Nanobody changes at a helical site on RutR

Target, the HTH-type transcriptional regulator RutR from Eubacteriales: MSERECHTSVKERIINIALEEFAQNGYQSASTNVICKKAKVSKGLLYHYYGSKENLYLSVLRYFIDEFKENITIYIEDSNKKGIDYISEYFNAKFKFFGENPQYSKLVLNLLLNNNIEGAEILANEFEEYNNVLLYEIIKNIDFNPKFNRNKAFELIVMIGSKLEEKHMKDIESKDKHIVIEEFRKDHKIMLEMVFEGIDK

Starting nanobody (VHH), 117 residues: QVQLQESGGGLVQPGGSLRLSCAASGSFLSGYIAGWYRQAPGKQREPVAISLYSSLVEYAEPVKGRFTISRDNAQNKVYLQMNSLKPEDTAVYYCWLRSLAYGTDSWGQGTQVTVSS

Here is the predicted structure of the unmutated complex.
Amino acid sequence: MSERECHTSVKERIINIALEEFAQNGYQSASTNVICKKAKVSKGLLYHYYGSKENLYLSVLRYFIDEFKENITIYIEDSNKKGIDYISEYFNAKFKFFGENPQYSKLVLNLLLNNNIEGAEILANEFEEYNNVLLYEIIKNIDFNPKFNRNKAFELIVMIGSKLEEKHMKDIESKDKHIVIEEFRKDHKIMLEMVFEGIDK
Amino acid sequence: QVQLQESGGGLVQPGGSLRLSCAASGSFLSGYIAGWYRQAPGKQREPVAISLYSSLVEYAEPVKGRFTISRDNAQNKVYLQMNSLKPEDTAVYYCWLRSLAYGTDSWGQGTQVTVSS
Repeated sequence: MSERECHTSVKERIINIALEEFAQNGYQSASTNVICKKAKVSKGLLYHYYGSKENLYLSVLRYFIDEFKENITIYIEDSNKKGIDYISEYFNAKFKFFGENPQYSKLVLNLLLNNNIEGAEILANEFEEYNNVLLYEIIKNIDFNPKFNRNKAFELIVMIGSKLEEKHMKDIESKDKHIVIEEFRKDHKIMLEMVFEGIDK
Repeated sequence: QVQLQESGGGLVQPGGSLRLSCAASGSFLSGYIAGWYRQAPGKQREPVAISLYSSLVEYAEPVKGRFTISRDNAQNKVYLQMNSLKPEDTAVYYCWLRSLAYGTDSWGQGTQVTVSS
């Protein structure tokens, strides 16, 4: 029955289950036996596709990075918005992505803790560089009031986004995820509007 | 920029507990990844615990289940509760922040933790 329901590739099933295992337990404590059991595949098949636990981990990281890029890049490349709407779309896309996939947030932290795996370090650097370029592209299109320091304005925008992510992410596992994502979207837009329009007449 | 000051280190017997505190000044903890690193004599500095949000935390394997990182954004402080301490936990412990805006690291001066009979 479950194998006949698989419109998803066996490799994709393995990757998603492995991702959960690595995110929850970290690289060292993650179990390929548990992965095989949950994915309903033999150890022989898992090692046929991936070769080793380390290669499986690197494949999981590659999968995560590619998913992140695909889900975020669309908003940057297709956006004809400017100013606060452009910033809002970026933060909304990011919050939606991690809100729907909390295992990805844990995987990011695992990367920071497991920097001794060479292939993982390379992928972590790629991920950081992508985020730096992406945020820079968003910010460079803002025509800031020249009497204010641009770096301070940039820091403020990041602080607001990060604080609101923290505020709303507390609810992501205890409430309907669609509601939490929408509450974040509304809260973030209001906060950005106050910053860009000013709150003092 | 942000300045960090640790406190709460000291000498403790095996099985004991300590709570480290890190006070941040010059900026708010929002917009930073926060963490604790340690360096034992003759070894490289290694990560111990990392926090992105109050509820999004991870730990190095040797300390899982024994150490708890927490942050209080209102007081601008980061904590490390260390339970069931072992001689192997003897190290200088450093508070660490990474700016989400710039990716730059800030370090405290370190606080000595010694686990000995």

The site on RutR is mostly helical. One part presents L109, L112 and L113 beside K106; another presents F154, V158 and M159 among the charged E155, K163, E165 and E166. The nanobody meets the leucines mainly with CDR2, reaches M159 and K163 with CDR1, and sets CDR3 against F154, V158 and E128. Its framework also touches a target loop at S29. Residues are numbered sequentially along each chain, without an antibody scheme, and every change is in the nanobody. All structures and outcomes here are computed predictions, untested by experiment.

The first step, E58→M + R98→W, makes predicted binding much weaker than for the starting design, and the variant cannot be placed reliably. E58 in CDR2 formed a salt bridge with target K106, and R98 in CDR3 formed one with target E128. Neither uncharged replacement can do so, a plausible cost that cannot be divided between them.

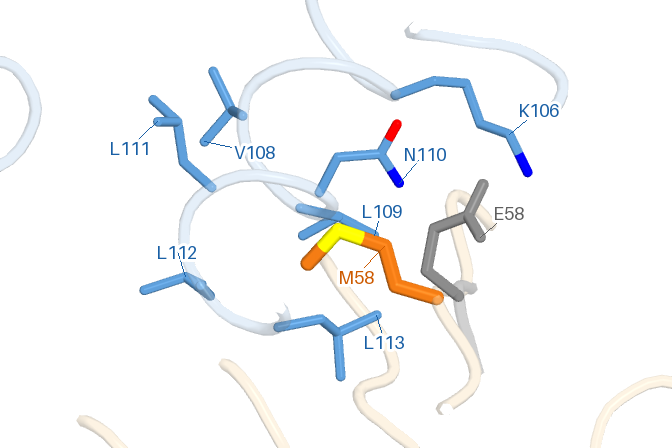
E58→M laid onto the earlier pose near target K106, L109 and L113, with the old side chain gray, the new one orange and target residues blue. Only one of the repeated predictions is pictured each time, with dashes for its possible hydrogen bonds; the text goes by what most predictions agree on, which may be fewer bonds.

With V57→T + Y102→F, predicted binding is stronger, and this becomes the best design so far. Position 57 in CDR2 keeps its hydrogen bond to target K106, which uses the nanobody's backbone. In CDR3, F102 gives up the tyrosine's hydrogen bond to the backbone of target N151 but rests against N151, F154 and E155, suggesting that the ring matters more than the hydroxyl. The side chains of nanobody S54 and N73 lose hydrogen bonds to target E166, so the contacts do not readily explain the gain.

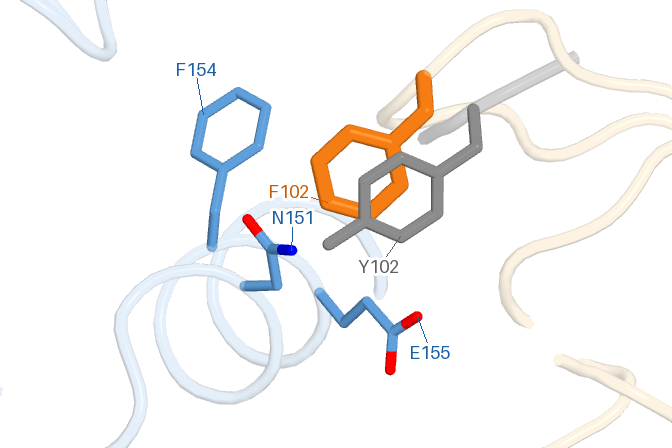
Y102→F beside target N151, F154 and E155.

Next, F28→W + G31→T + Y53→R leaves predicted binding far weaker, with no dependable model of the complex. In CDR1, F28 lay against target M159 and G31 grazed it, so larger residues may crowd that spot. In CDR2, Y53 hydrogen-bonded to target E165. Arginine might seem suited to an acidic neighbour, but any benefit is invisible in this combination.

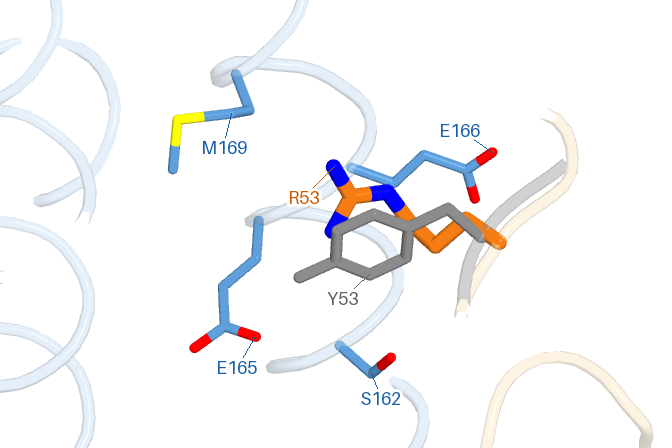
Y53→R laid onto the earlier pose near target S162, E165 and E166.

F102→V alone is enough to make predicted binding much weaker and the pose uncertain. Valine is still hydrophobic, but it is short and branched, and probably cannot cover the surface that the ring occupied along target N151, F154 and E155.

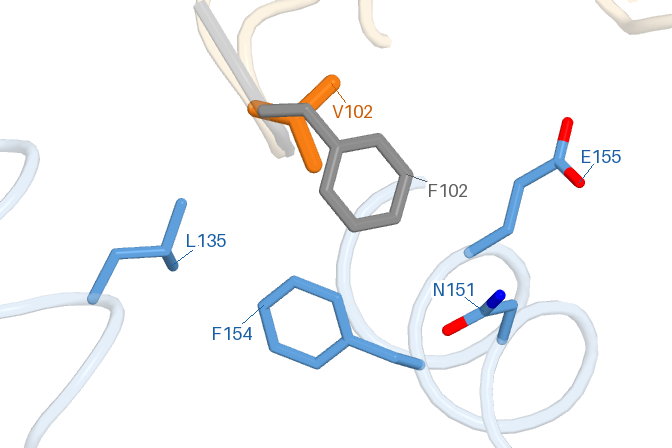
F102→V with target L135, N151, F154 and E155.

The step S30→F + R98→Y + A101→Y also gives much weaker predicted binding, without a trustworthy pose. S30 in CDR1 only brushed target M159 and S162, while A101 in CDR3 sat against F154 and V158. Large rings may not fit at these positions, and tyrosine cannot preserve the salt bridge from R98 to target E128.

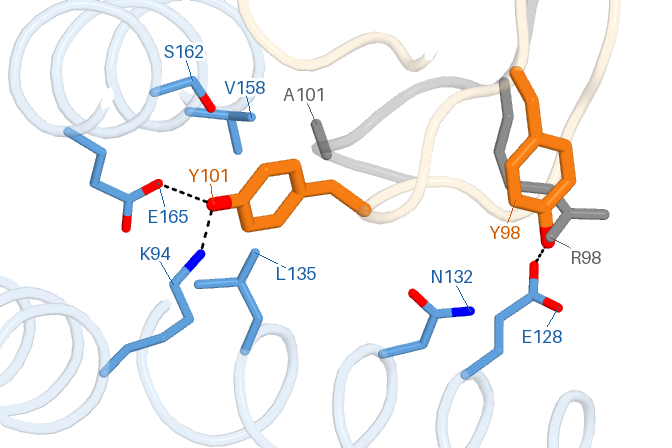
A101→Y and R98→Y among target E128, N132, L135 and V158.

After S54→H + R98→N + L100→I, predicted binding is far weaker and the placement again unreliable. S54 in CDR2 used its backbone to bond to target E166, and L100 in CDR3 lay at the fringe of L135, V158 and S162. Losing the charge of R98 is a recurring suspect, although either accompanying change could be responsible.

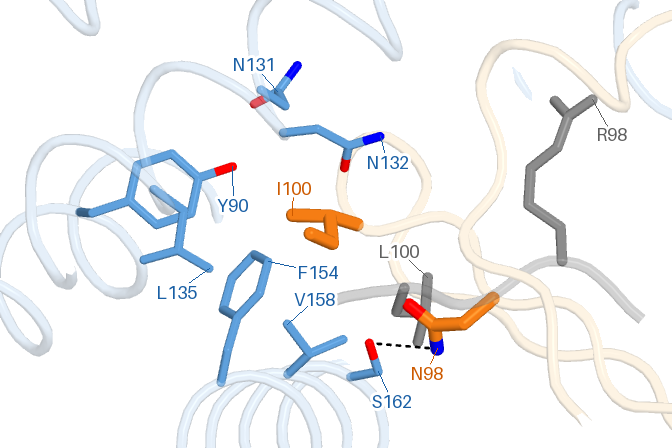
L100→I and R98→N near target N132, L135, V158 and S162.

I33→Y, in CDR1, yields much weaker predicted binding and no convincing pose. The isoleucine made only glancing contact with target L112. Such light contact need not mean spare room: tyrosine may crowd the target or disturb the nanobody's own loops.

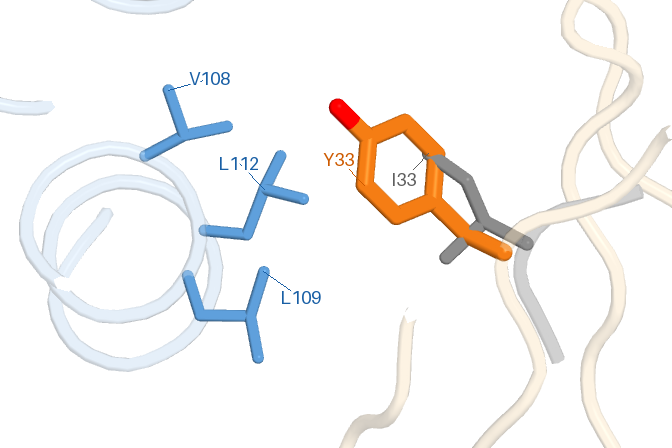
I33→Y near target V108, L109 and L112.

For S27→N + Y53→H + A101→V, predicted binding is much weaker, and the complex cannot be modelled with confidence. S27 in CDR1 was marginal to the interface, near target E155. Histidine shortens the reach of position 53 toward target E165, and valine adds branching where alanine met F154 and V158. Either could matter, but neither is tested alone.

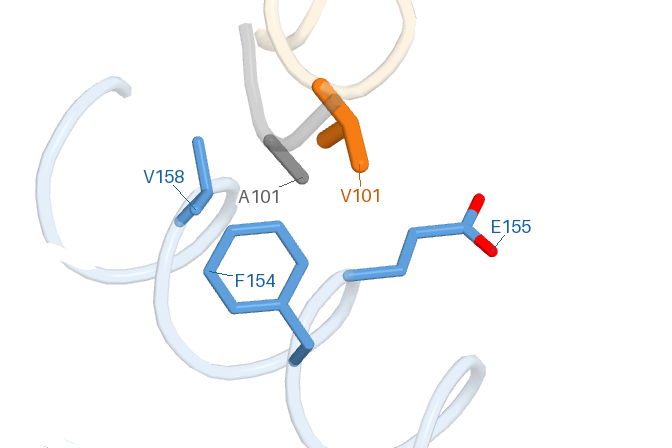
A101→V against target F154, E155 and V158.

S30→D makes predicted binding stronger and is carried forward. Where serine only skimmed the target, aspartate lies against M159 and forms a salt bridge with K163. Nanobody S54 also regains its hydrogen bond to target E166. A short acidic side chain appears well matched to this spot beside a lysine.

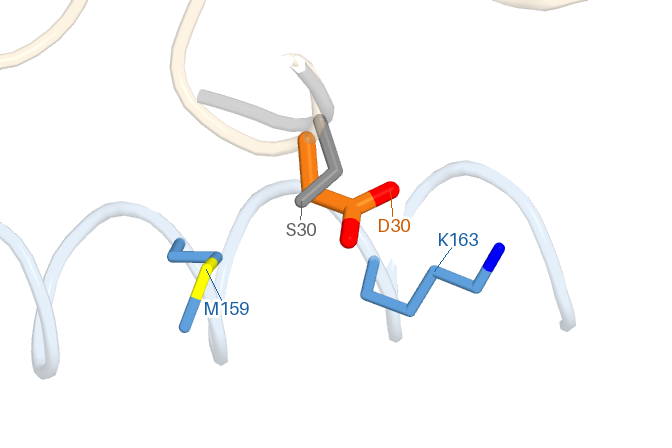
S30→D with target M159 and K163.

With A101→M, predicted binding becomes far weaker. Alanine touched target F154, E155 and V158, whereas the longer methionine retains only F154. Nanobody F102 also loses contact with target N151, and D30 comes close to the like-charged target E166. The extra bulk seems to shift the nanobody out of a close fit, consistent with the earlier combinations containing tyrosine or valine here.

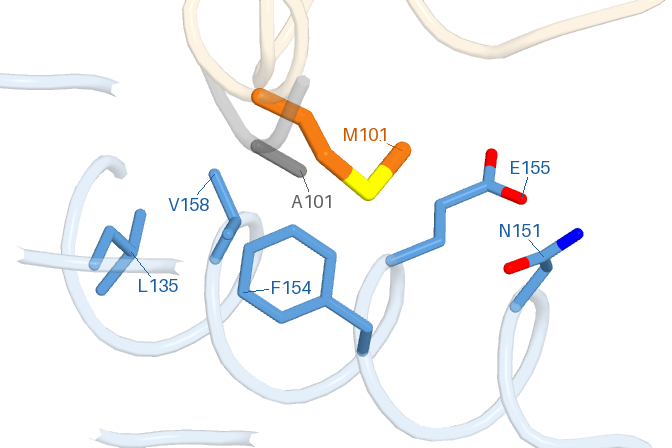
A101→M near target N151, F154, E155 and V158.

G26→L + L52→Y leads to much weaker predicted binding, with the nanobody's position left in doubt. G26 in CDR1 was just within reach of target K152, and L52 in CDR2 of L109. Replacing glycine may restrict the loop, or tyrosine may crowd the target's leucines; these slight contacts cannot settle the matter.

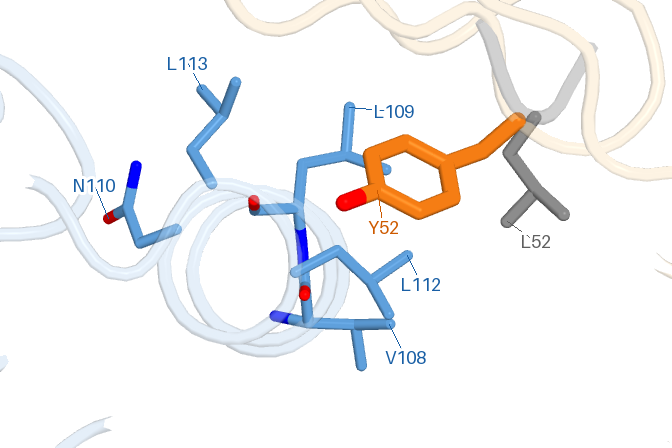
L52→Y laid onto the earlier pose near target V108, L109 and L112.

Predicted binding is far weaker with D30→G, and no reliable pose emerges. Glycine removes the side chain that met target M159 and paired with K163. Since the earlier serine supported a pose without that salt bridge, added flexibility in CDR1 may contribute as well.

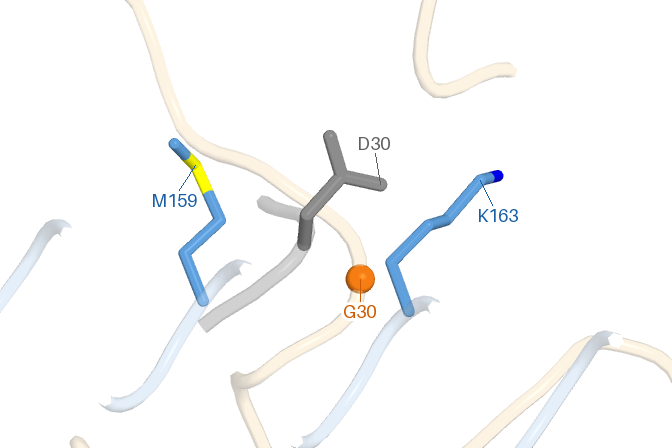
D30→G laid onto the earlier pose beside target M159 and K163.

Y53→A results in much weaker predicted binding. Alanine still touches target E166, but the hydrogen bond to E165 is gone. Because the change removes ring and hydroxyl together, this step alone cannot say which is missed.

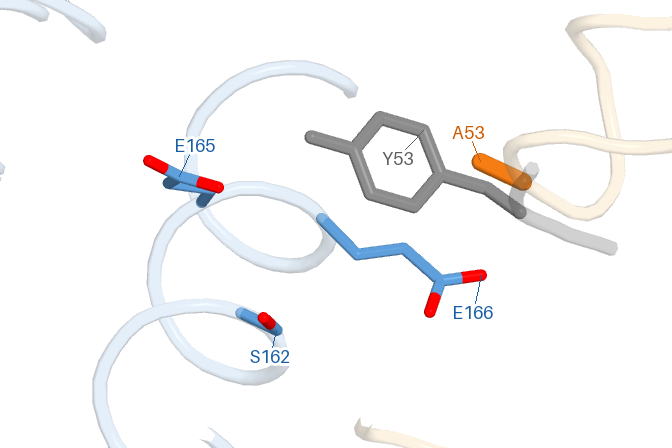
Y53→A near target S162, E165 and E166.

L100→R gives stronger predicted binding and becomes the best design so far. The leucine lightly touched target L135, V158 and S162; arginine settles against S162, with no salt bridge seen. In CDR2, I50 gains contact with target L109 and L52 with V108. The benefit may therefore come from better seating across the interface.

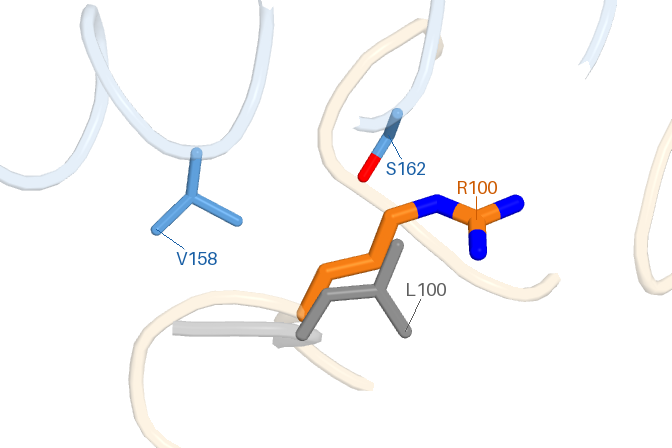
L100→R with target V158 and S162.

E58→M + R98→F makes predicted binding much weaker and leaves the pose unresolved. As in the first step, the charges that paired with target K106 and E128 disappear together. Methionine could in principle suit the neighbouring target L109 and L113, but the combination gives no sign of compensation.

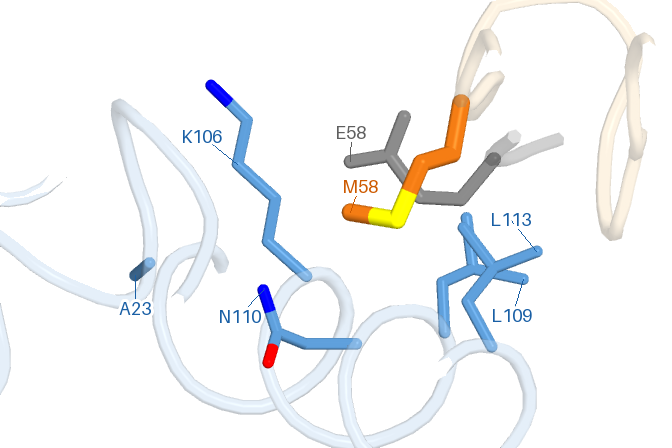
E58→M near target K106, L109 and L113.

With Y53→F + S54→A + E58→D, predicted binding is stronger, and all three changes are kept. F53 cannot hydrogen-bond to target E165, but it lies against S162 and E166. A54 preserves the backbone bond to E166, while the shorter D58 loses the K106 salt bridge and stays against L109 and L113. No single change can be credited. Still, the lost polar contacts are dispensable in this setting, suggesting that Y53→A suffered from losing its ring and adding to the suspicion on R98 in the steps with E58→M.

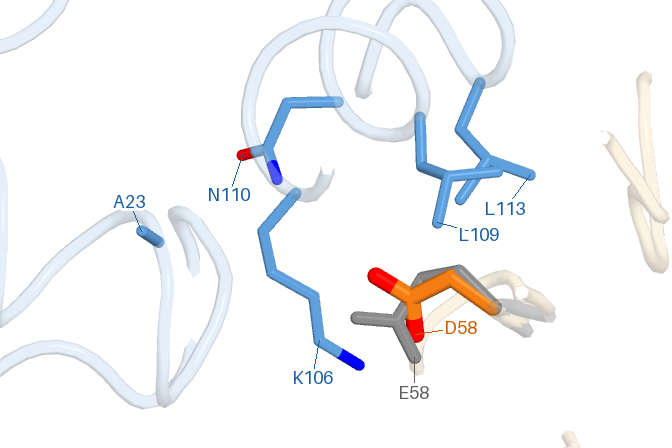
E58→D near target K106, L109 and L113.

R100→L + F102→Y produces far weaker predicted binding, with no dependable pose. It replaces the arginine against target S162 and returns a hydroxyl to the ring beside N151, F154 and E155. Both residues were in the starting design, which did have a pose, so their effect seems to depend on the changes made since. The contacts do not reveal how.

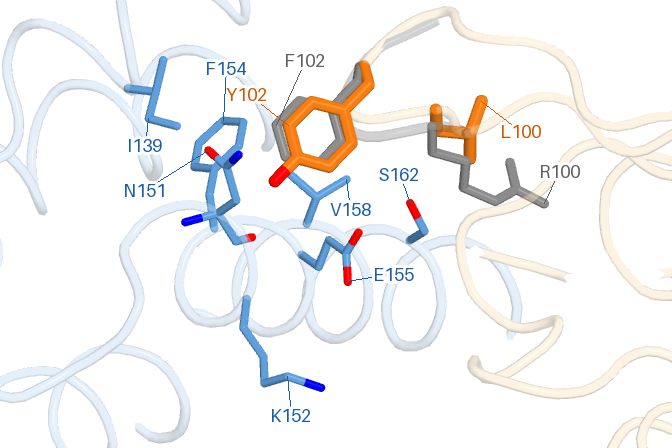
F102→Y and R100→L laid onto the earlier pose near target N151, F154, E155 and S162.

The best design overall carries S30→D + Y53→F + S54→A + V57→T + E58→D + L100→R + Y102→F. Its predicted binding is much stronger than that of the starting nanobody, and its interface is modelled with confidence.

Final nanobody: QVQLQESGGGLVQPGGSLRLSCAASGSFLDGYIAGWYRQAPGKQREPVAISLFASLTDYAEPVKGRFTISRDNAQNKVYLQMNSLKPEDTAVYYCWLRSRAFGTDSWGQGTQVTVSS

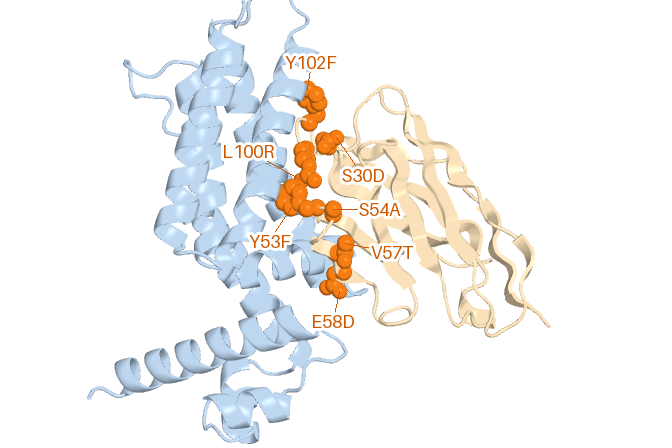
The whole final complex, with the target pale blue, the nanobody pale orange and side chains that differ from the start as orange spheres.

The predictions favor a nanobody that covers both hydrophobic parts of the site and places charges selectively around them. Nanobody P47, I50, L52, L56 and D58 cover the surface formed by target V108, L109, L112 and L113. Across the site, F28 meets target M159, and a small residue at 101 followed by phenylalanine at 102 fits around target F154. The favored charged pairs are D30 with target K163 and R98 with target E128, though R98 is never changed alone. Arginine is preferred to leucine at 100, against target S162. Position 53 appears to need a ring but no hydroxyl, and position 54 keeps its backbone bond to target E166 with a small side chain.

The predictions disfavor extra bulk at 33 or 101, loss of the ring at 53 or 102, glycine at 30 and, less certainly, an uncharged residue at 98. Close fit appears to count for more on this target than keeping every hydrogen bond or salt bridge.